The target is a MalT-like TPR region domain-containing protein from an unclassified Paenibacillus.

Target sequence: MLPEPKMEWEIASWIASCHANAHMDQEQYGLAKPWAEISLHTRSTGRNTSPLIDLGIICMRLEQHDEAYSYLHQAYELGQERAFQGNPKDVLSYYKEERAKRK

Starting minibinder sequence: MSKKEEVIEKLEKVKKGEISSAYVLGRKEGGKVILEIGFMNLPEDPNAMELIPVKTIELTLTKKEAKKFLKLLLKKTKHTFPRRHIEAILNN

Predicted complex (target, then binder):
């Protein structure tokens, strides 16, 4: 049986995030990106920053810096540094560097 | 083999690509934390919006034990568990 969502957001967003995470673990960021986009668009709440952070990481690894900054900045506006907790430490550092360049 | 050891063994399979993905869910029940760790494969159709279950392991732990185990899981993987789920458990 496919797992029912036991989380606070919709099943589609949850399934999409699992696909994205699986591809990210295999460093297949191009394959991860469309799934992370689905996860973002199907969020049950606009305050859930996880898909924004995931897309930011994916775009950062794909060297799509304008797009990475846009997603990471959205996450930062919603949750500040707390939105980056539990992620590789270089992600917050990268965001801050990109933010400084864009003044 | 203990349930914790089985979770770690299956996470090694996720790292090797032998299992596609995993999730962790937590709930509180009677002063304990119930952790559900599910292992899944991606479907053959690369566009299918579904997951294929492999195994589910449930742990009943004290809050202290659960926090320690979740931190271990985060060290074992970078992206396997949706980070929002682990953070919700750790911070609640």
């Amino acid at each position: 049986m496919l797992p029912e969502p036991k989380m606070e957001w919709e099943i589609a967003s949850w399934i999409a995030s699992c696909h994205a995470n699986a591809h990210m673990d295999q460093e297949q960021y191009g394959l991860a990106k469309p799934w992370a986009e689905i996860s973002l668009h199907t969020r049950s709440t606009g305050r859930n920053t996880s898909p924004l952070i995931d897309l930011g990481i994916i775009c950062m690894r794909l060297e799509q810096h304008d797009e990475a900054y846009s997603y990471l900045h959205q996450a930062y506006e919603l949750g500040q540094e707390r939105a980056f907790q539990g992620n590789p430490k270089d992600v917050l550092s990268y965001y801050k560097e990109e933010r400084a360049k864009r003044k | 083999m203990s349930k914790k050891e089985e979770v770690i063994e299956k996470l090694e399979k996720v790292k090797k690509g032998e299992i596609s993905s995993a999730y962790v869910l937590g709930r509180k029940e009677g002063g304990k934390v119930i952790l559900e760790i599910g292992f899944m494969n991606l479907p053959e159709d690369p566009n299918a919006m579904e997951l294929i279950p492999v195994k589910t392991i449930e742990l009943t732990l004290t809050k202290k034990e659960a926090k320690k185990f979740l931190k271990l899981l985060l060290k074992k993987t970078k992206h396997t568990f949706p980070r929002r789920h682990i953070e919700a458990i750790l911070n609640n």

All structures and outcomes described here are computed predictions, and none has been tested experimentally.

I'd call N47S with P82V a predicted winner for binding the target. Binder loop residue 47 only grazes target Trp35, whether as asparagine or serine. In the binder's third helix, Pro82 brushes target Ser17, Cys18 and Asn21, whereas valine makes no steady contact. The gain may instead come from an accompanying shift in pose, which costs some contacts but settles binder Phe81 on target Cys18 and gives binder His79 a new hydrogen bond to target Asp25. Both edits are kept, and this variant becomes the current lead.

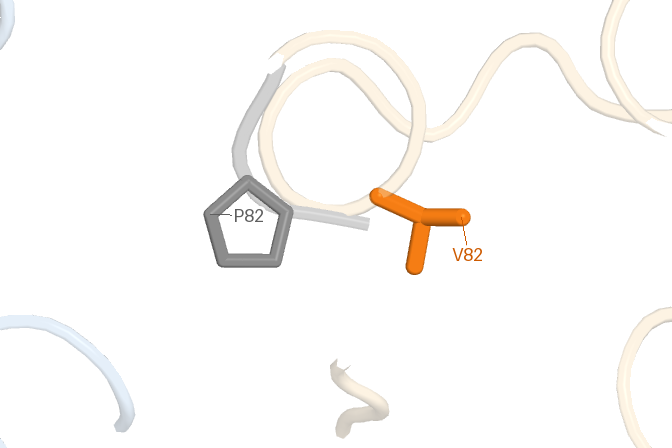
P82V, with the old binder laid onto the new pose and no target residue near enough to draw; close-ups show old side chains in gray, new ones in orange and target residues in blue. Throughout, dashed lines are the polar contacts of just the one model drawn; a bond that most other predictions lack is treated as absent in the text.

Introducing L51F and R83L into the binder sharply lowers its predicted affinity, and no reliable pose emerges. In the current lead, loop residue Leu51 rests against target Ile15 and Cys18, while Arg83 only skims target Gly86. A phenyl ring may be too bulky for the leucine's place, although the loss of the arginine could also matter. Neither edit is kept.

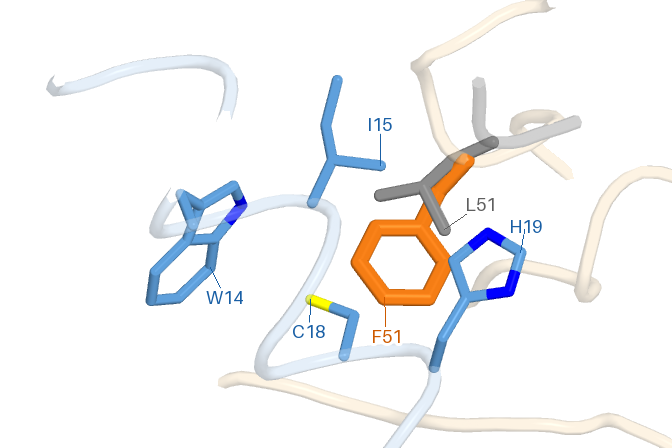
L51F laid onto the earlier pose, with target Trp14, Ile15, Cys18 and His19.

For the S47T, T80S and N91D variant, the modelled strength of binding stays about the same. Binder residue 47 still just reaches target Trp35. Thr80 packs against target Asn87, but serine, a methyl group smaller, only brushes that loop. Asp91 adds a faint contact with target Arg82, while binder His85 leaves target Trp14. The current lead is unchanged.

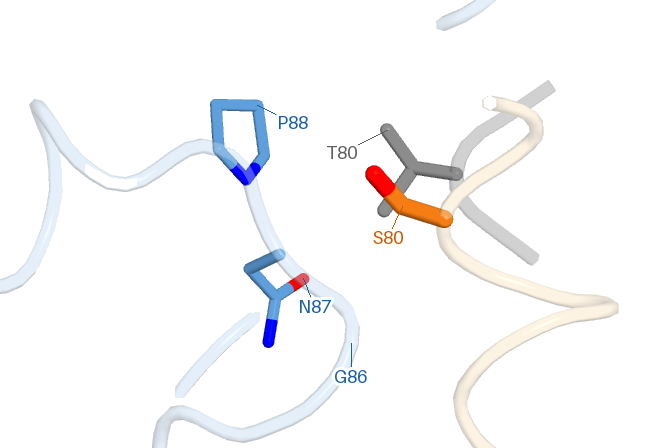
T80S beside target Gly86, Asn87 and Pro88.

I'd call T80S, E87Y and N91D together a winner for predicted binding. Binder Glu87 hardly reaches target Gly86, whereas tyrosine lies against both Gln85 and Gly86, plausibly because a flat ring fits well over the exposed backbone of a glycine. Binder Ser80 retains the packing on target Asn87, and Asp91 sits loosely near target Arg82. Binder Arg83 gains a hydrogen bond to the Gly86 backbone, while Arg84 loses one to Asn87. Since T80S and N91D also appear in the preceding neutral variant, tyrosine is the likeliest contributor. All three edits enter the current lead.

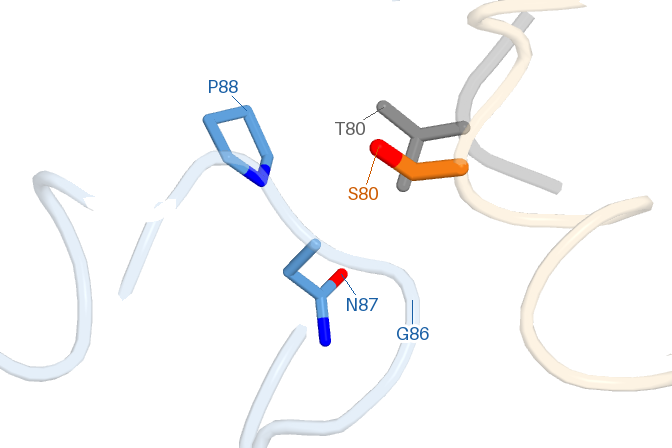
T80S with target Gly86, Asn87 and Pro88.

Introducing G17Q, H79M and D91S greatly reduces the expected affinity and leaves the pose uncertain. Binder loop residue His79 packs against target Asp25 and hydrogen-bonds to it, and a methionine side chain cannot supply that bond. Binder Gly17 and Asp91 make only slight contacts, so His79 is the natural suspect, though replacing a loop glycine can also strain a fold. The edits are discarded.

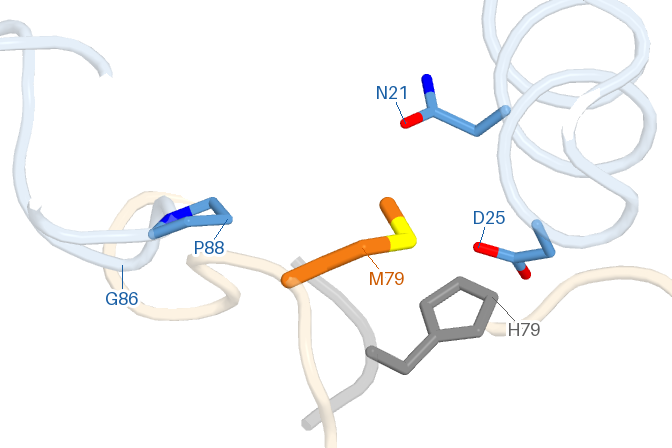
H79M laid onto the earlier pose, with target Asn21, Asp25, Gly86 and Pro88.

For the Y23F, L42A and F81Y variant, predicted binding shrinks drastically, with no dependable pose. Each edit alters a packing residue of the binder: Tyr23, on the first strand, meets target Trp14, loop residue Leu42 covers target His19 and Ala22, and Phe81 lies on target Ser17, Cys18 and Asn21. Alanine removes the most nonpolar surface, but this variant alone cannot apportion the loss. The current lead stands.

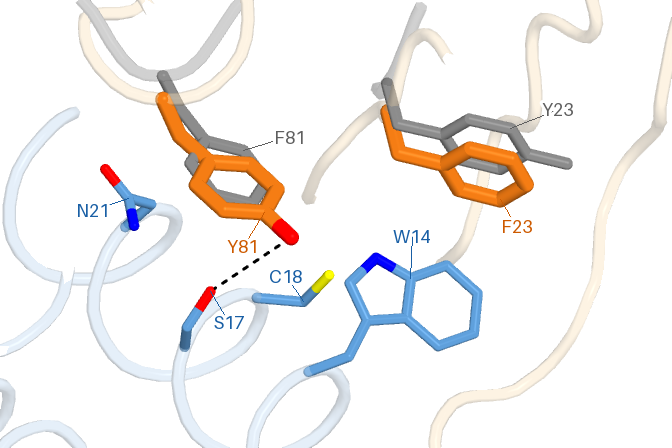
F81Y and Y23F with target Trp14, Ser17, Cys18 and Asn21.

I'd call the combination of E50Y, R84Q and Y87E a heavy loser for predicted binding. Binder residue 50 keeps its hydrogen bond to target His19, which it makes through its backbone. Binder Arg84, however, forms a salt bridge with target Asp54 and hydrogen bonds to target Asn21 and the Ser50 backbone. The shorter, uncharged glutamine gives these up and engages target Asn87 instead. Binder Glu87 also loses the tyrosine's packing on target Gly86. Both losses probably matter, and no edit is retained.

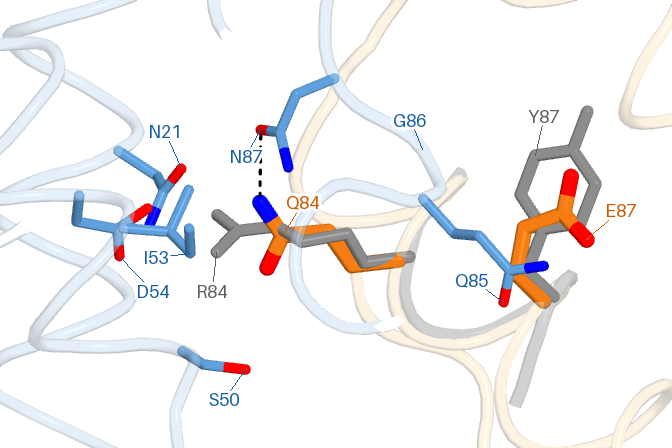
R84Q and Y87E with target Asn21, Ser50, Asp54, Gln85, Gly86 and Asn87.

Introducing R83S and R84H lowers the computed affinity severely, and the binder cannot be placed with confidence. Serine is probably too short to reproduce binder Arg83's hydrogen bond to the backbone of target Gly86. Histidine lacks the reach and steady positive charge that Arg84 offers target Asp54. Both arginines remain in the current lead.

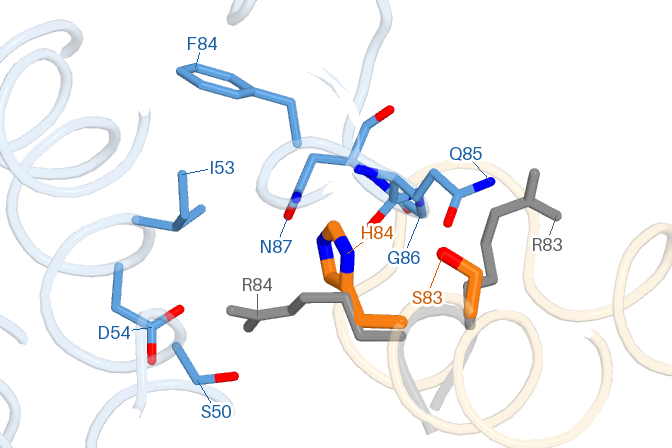
R84H and R83S laid onto the earlier pose, with target Ser50, Asp54, Gly86 and their neighbours.

For the E50K and F81Y variant, the predicted strength of binding persists. Binder residue 50 retains its backbone bond to target His19 despite the reversed charge. Tyr81 packs where phenylalanine does and adds a hydrogen bond to target Ser17, without a net benefit. This tolerance suggests that the earlier loss with F81Y owes more to L42A or Y23F. The edits are not carried forward.

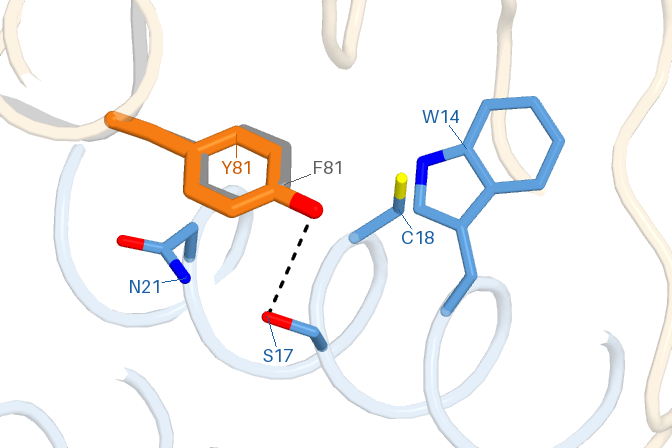
F81Y with target Trp14, Ser17, Cys18 and Asn21.

I'd call L51H with F81L a major loser in modelled binding, and no credible pose is found. Histidine brings a polar ring to the binder position facing target Ile15 and Cys18, while leucine removes the aromatic face that covers target Ser17, Cys18 and Asn21. Either could disrupt the packing around Cys18, and both are dropped.

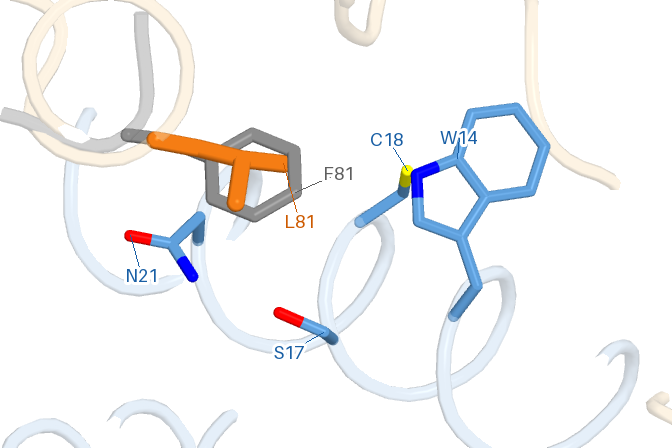
F81L with target Trp14, Ser17, Cys18 and Asn21.

Introducing R84L and D91L cuts the predicted affinity steeply and leaves no trustworthy pose. A leucine side chain can neither pair with target Asp54 nor donate the hydrogen bonds of binder Arg84. Binder Asp91 makes only light contact with target Arg82 and Gln85, so position 84 is the likelier cause. The current lead is retained.

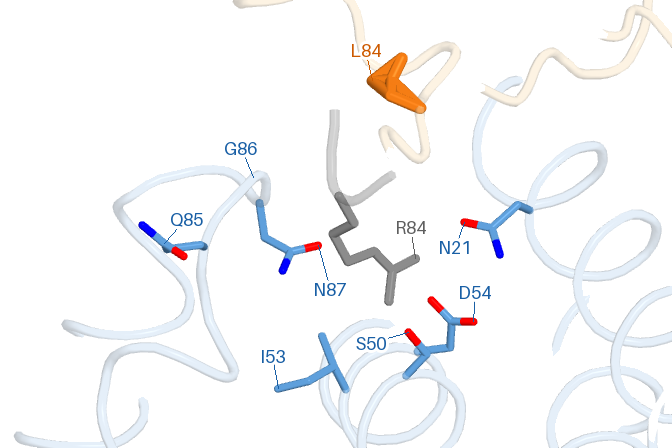
R84L laid onto the earlier pose, with target Asn21, Ser50, Ile53, Asp54 and Asn87.

For the L42G, R84M and D91T variant, expected binding falls a long way, and the pose is unresolved. Glycine removes the binder side chain covering target His19 and Ala22. Methionine approaches arginine in length but offers target Asp54 no charge, and threonine removes the acid near target Arg82. These effects cannot be separated, and none of the edits is kept.

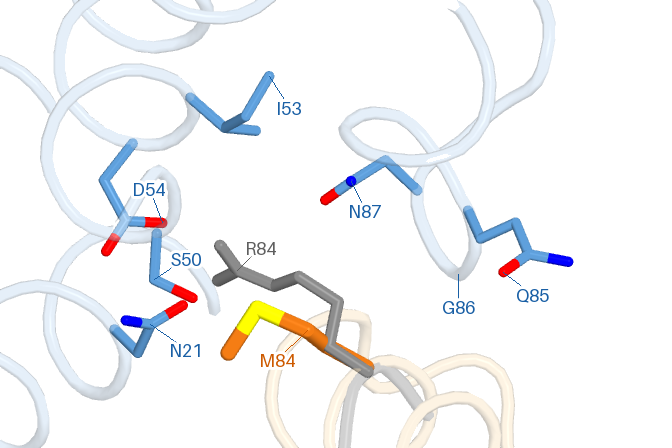
R84M laid onto the earlier pose, with target Asn21, Ser50, Ile53, Asp54 and Asn87.

I'd call L42T with A48S a loser for predicted binding. Binder Thr42 still packs on target His19 but no longer on Ala22, and binder Met40 loses its contact with target Cys18. Binder residue 48 only grazes target His19 and Trp35 before and after the edit. The shorter, more polar threonine probably covers this helix less well than leucine, and the current lead stays.

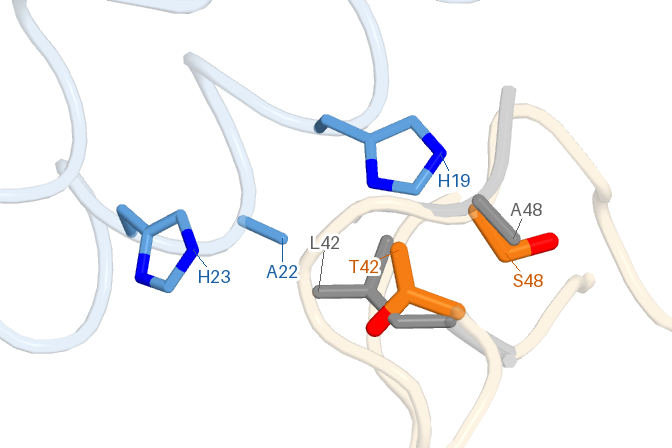
L42T and A48S with target His19, Ala22 and His23.

Introducing H79M and R84Y lowers the modelled affinity dramatically, with no convincing pose. The pair removes the binder side chains that engage target Asp25 and Asp54. Tyrosine can donate a hydrogen bond, but cannot replace arginine's salt bridge. Both edits are set aside.

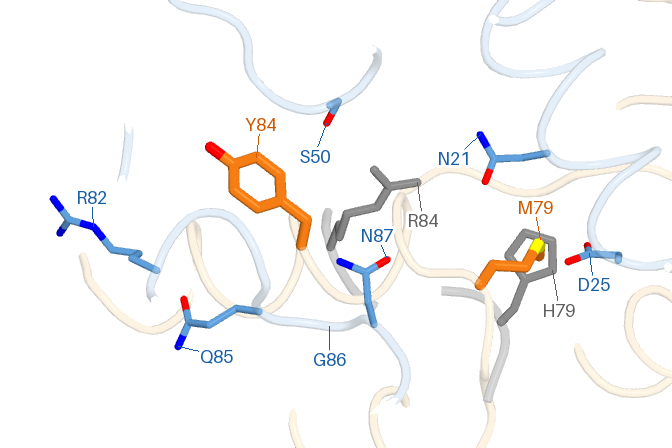
R84Y and H79M laid onto the earlier pose, with target Asn21, Asp25, Ser50, Arg82 and Asn87.

For the S21G and M40F variant, the predicted strength of binding grows. On the binder's first strand, Ser21 brushes target Cys18, and glycine gives up that contact. On the second strand, Phe40 takes over methionine's packing on Cys18. The rigid ring may fit better, perhaps using room freed by the glycine, but neither edit is tested alone. Binder Ala48 gains a backbone hydrogen bond to target His19 and Arg84 packs on target Asn87, although Arg83 loses its bond to target Gly86. This variant becomes the current lead.

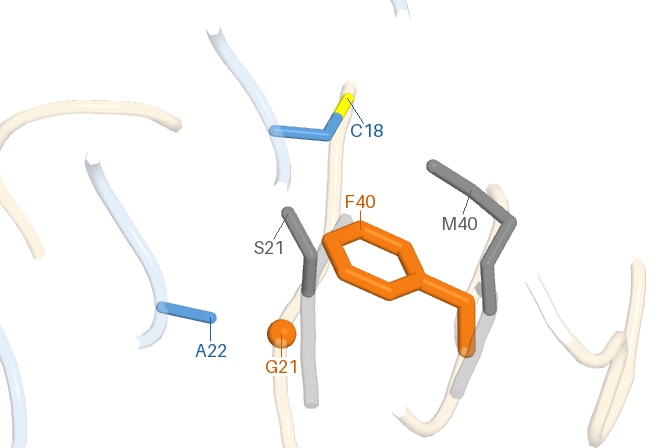
M40F and S21G with target Cys18 and Ala22.

I'd call L42A with R83Q a large loss for predicted binding. Binder Leu42 spans target His19, Ala22 and His23, whereas alanine scarcely reaches His19. Binder Pro43 and Ala48 also lose their hold on His19, and binder His79 loses its bond to target Asp25. Gln83 only skims target Gly86, on which arginine packs. A few new contacts elsewhere do not appear to compensate, and the edits are not kept.

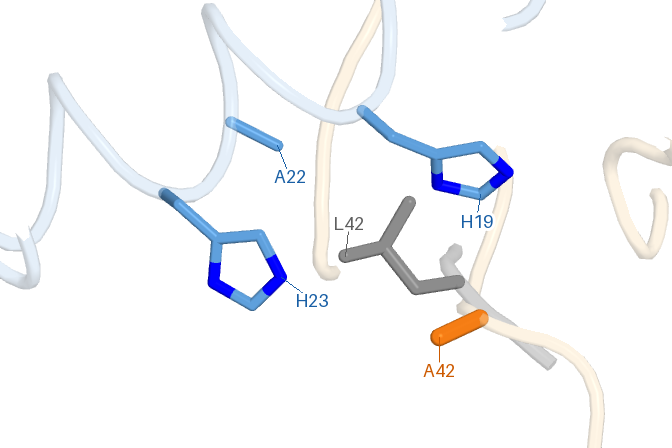
L42A with target His19, Ala22 and His23.

The best design overall therefore carries S21G, M40F, N47S, T80S, P82V, E87Y and N91D. It is predicted to bind far better than the starting design, with a confidently modelled interface.

Final sequence: MSKKEEVIEKLEKVKKGEISGAYVLGRKEGGKVILEIGFFNLPEDPSAMELIPVKTIELTLTKKEAKKFLKLLLKKTKHSFVRRHIYAILDN

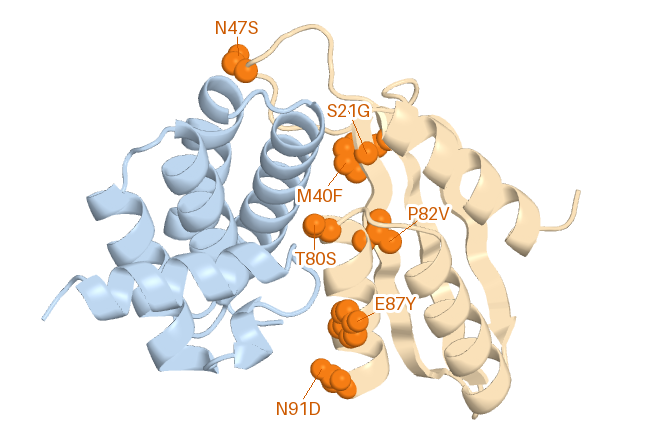
The final complex, with the target in pale blue, the binder in pale orange and the side chains that differ from the start as orange spheres.

The predictions favor a binder that closely covers the target helix from Trp14 to His23. Leucine at binder position 42 suits His19, Ala22 and His23, leucine at 51 suits Ile15 and Cys18, and aromatic rings at 40 and 81 pack around Cys18. Binder Tyr23 and Met49 extend this surface to target Trp14 and Trp35, and the backbone of binder residues 48 and 50 hydrogen-bonds to His19.

Beside that surface, the predictions favor polar partners for the target's aspartates: His79 for Asp25, and especially Arg84 for Asp54, Asn21 and Ser50. Binder Arg83 and Tyr87 lie against the target loop around Gly86, and Asp91 forms a salt bridge with target Arg82 in the final model.

Binder positions 47 and 50 appear tolerant, and position 81 accepts tyrosine. The changes to avoid are shrinking Leu42 and replacing Arg84, with fewer examples warning against replacing Leu51, His79 or Arg83. Every variant containing such a change has weaker predicted binding, although each also carries other edits, so these preferences remain inferences.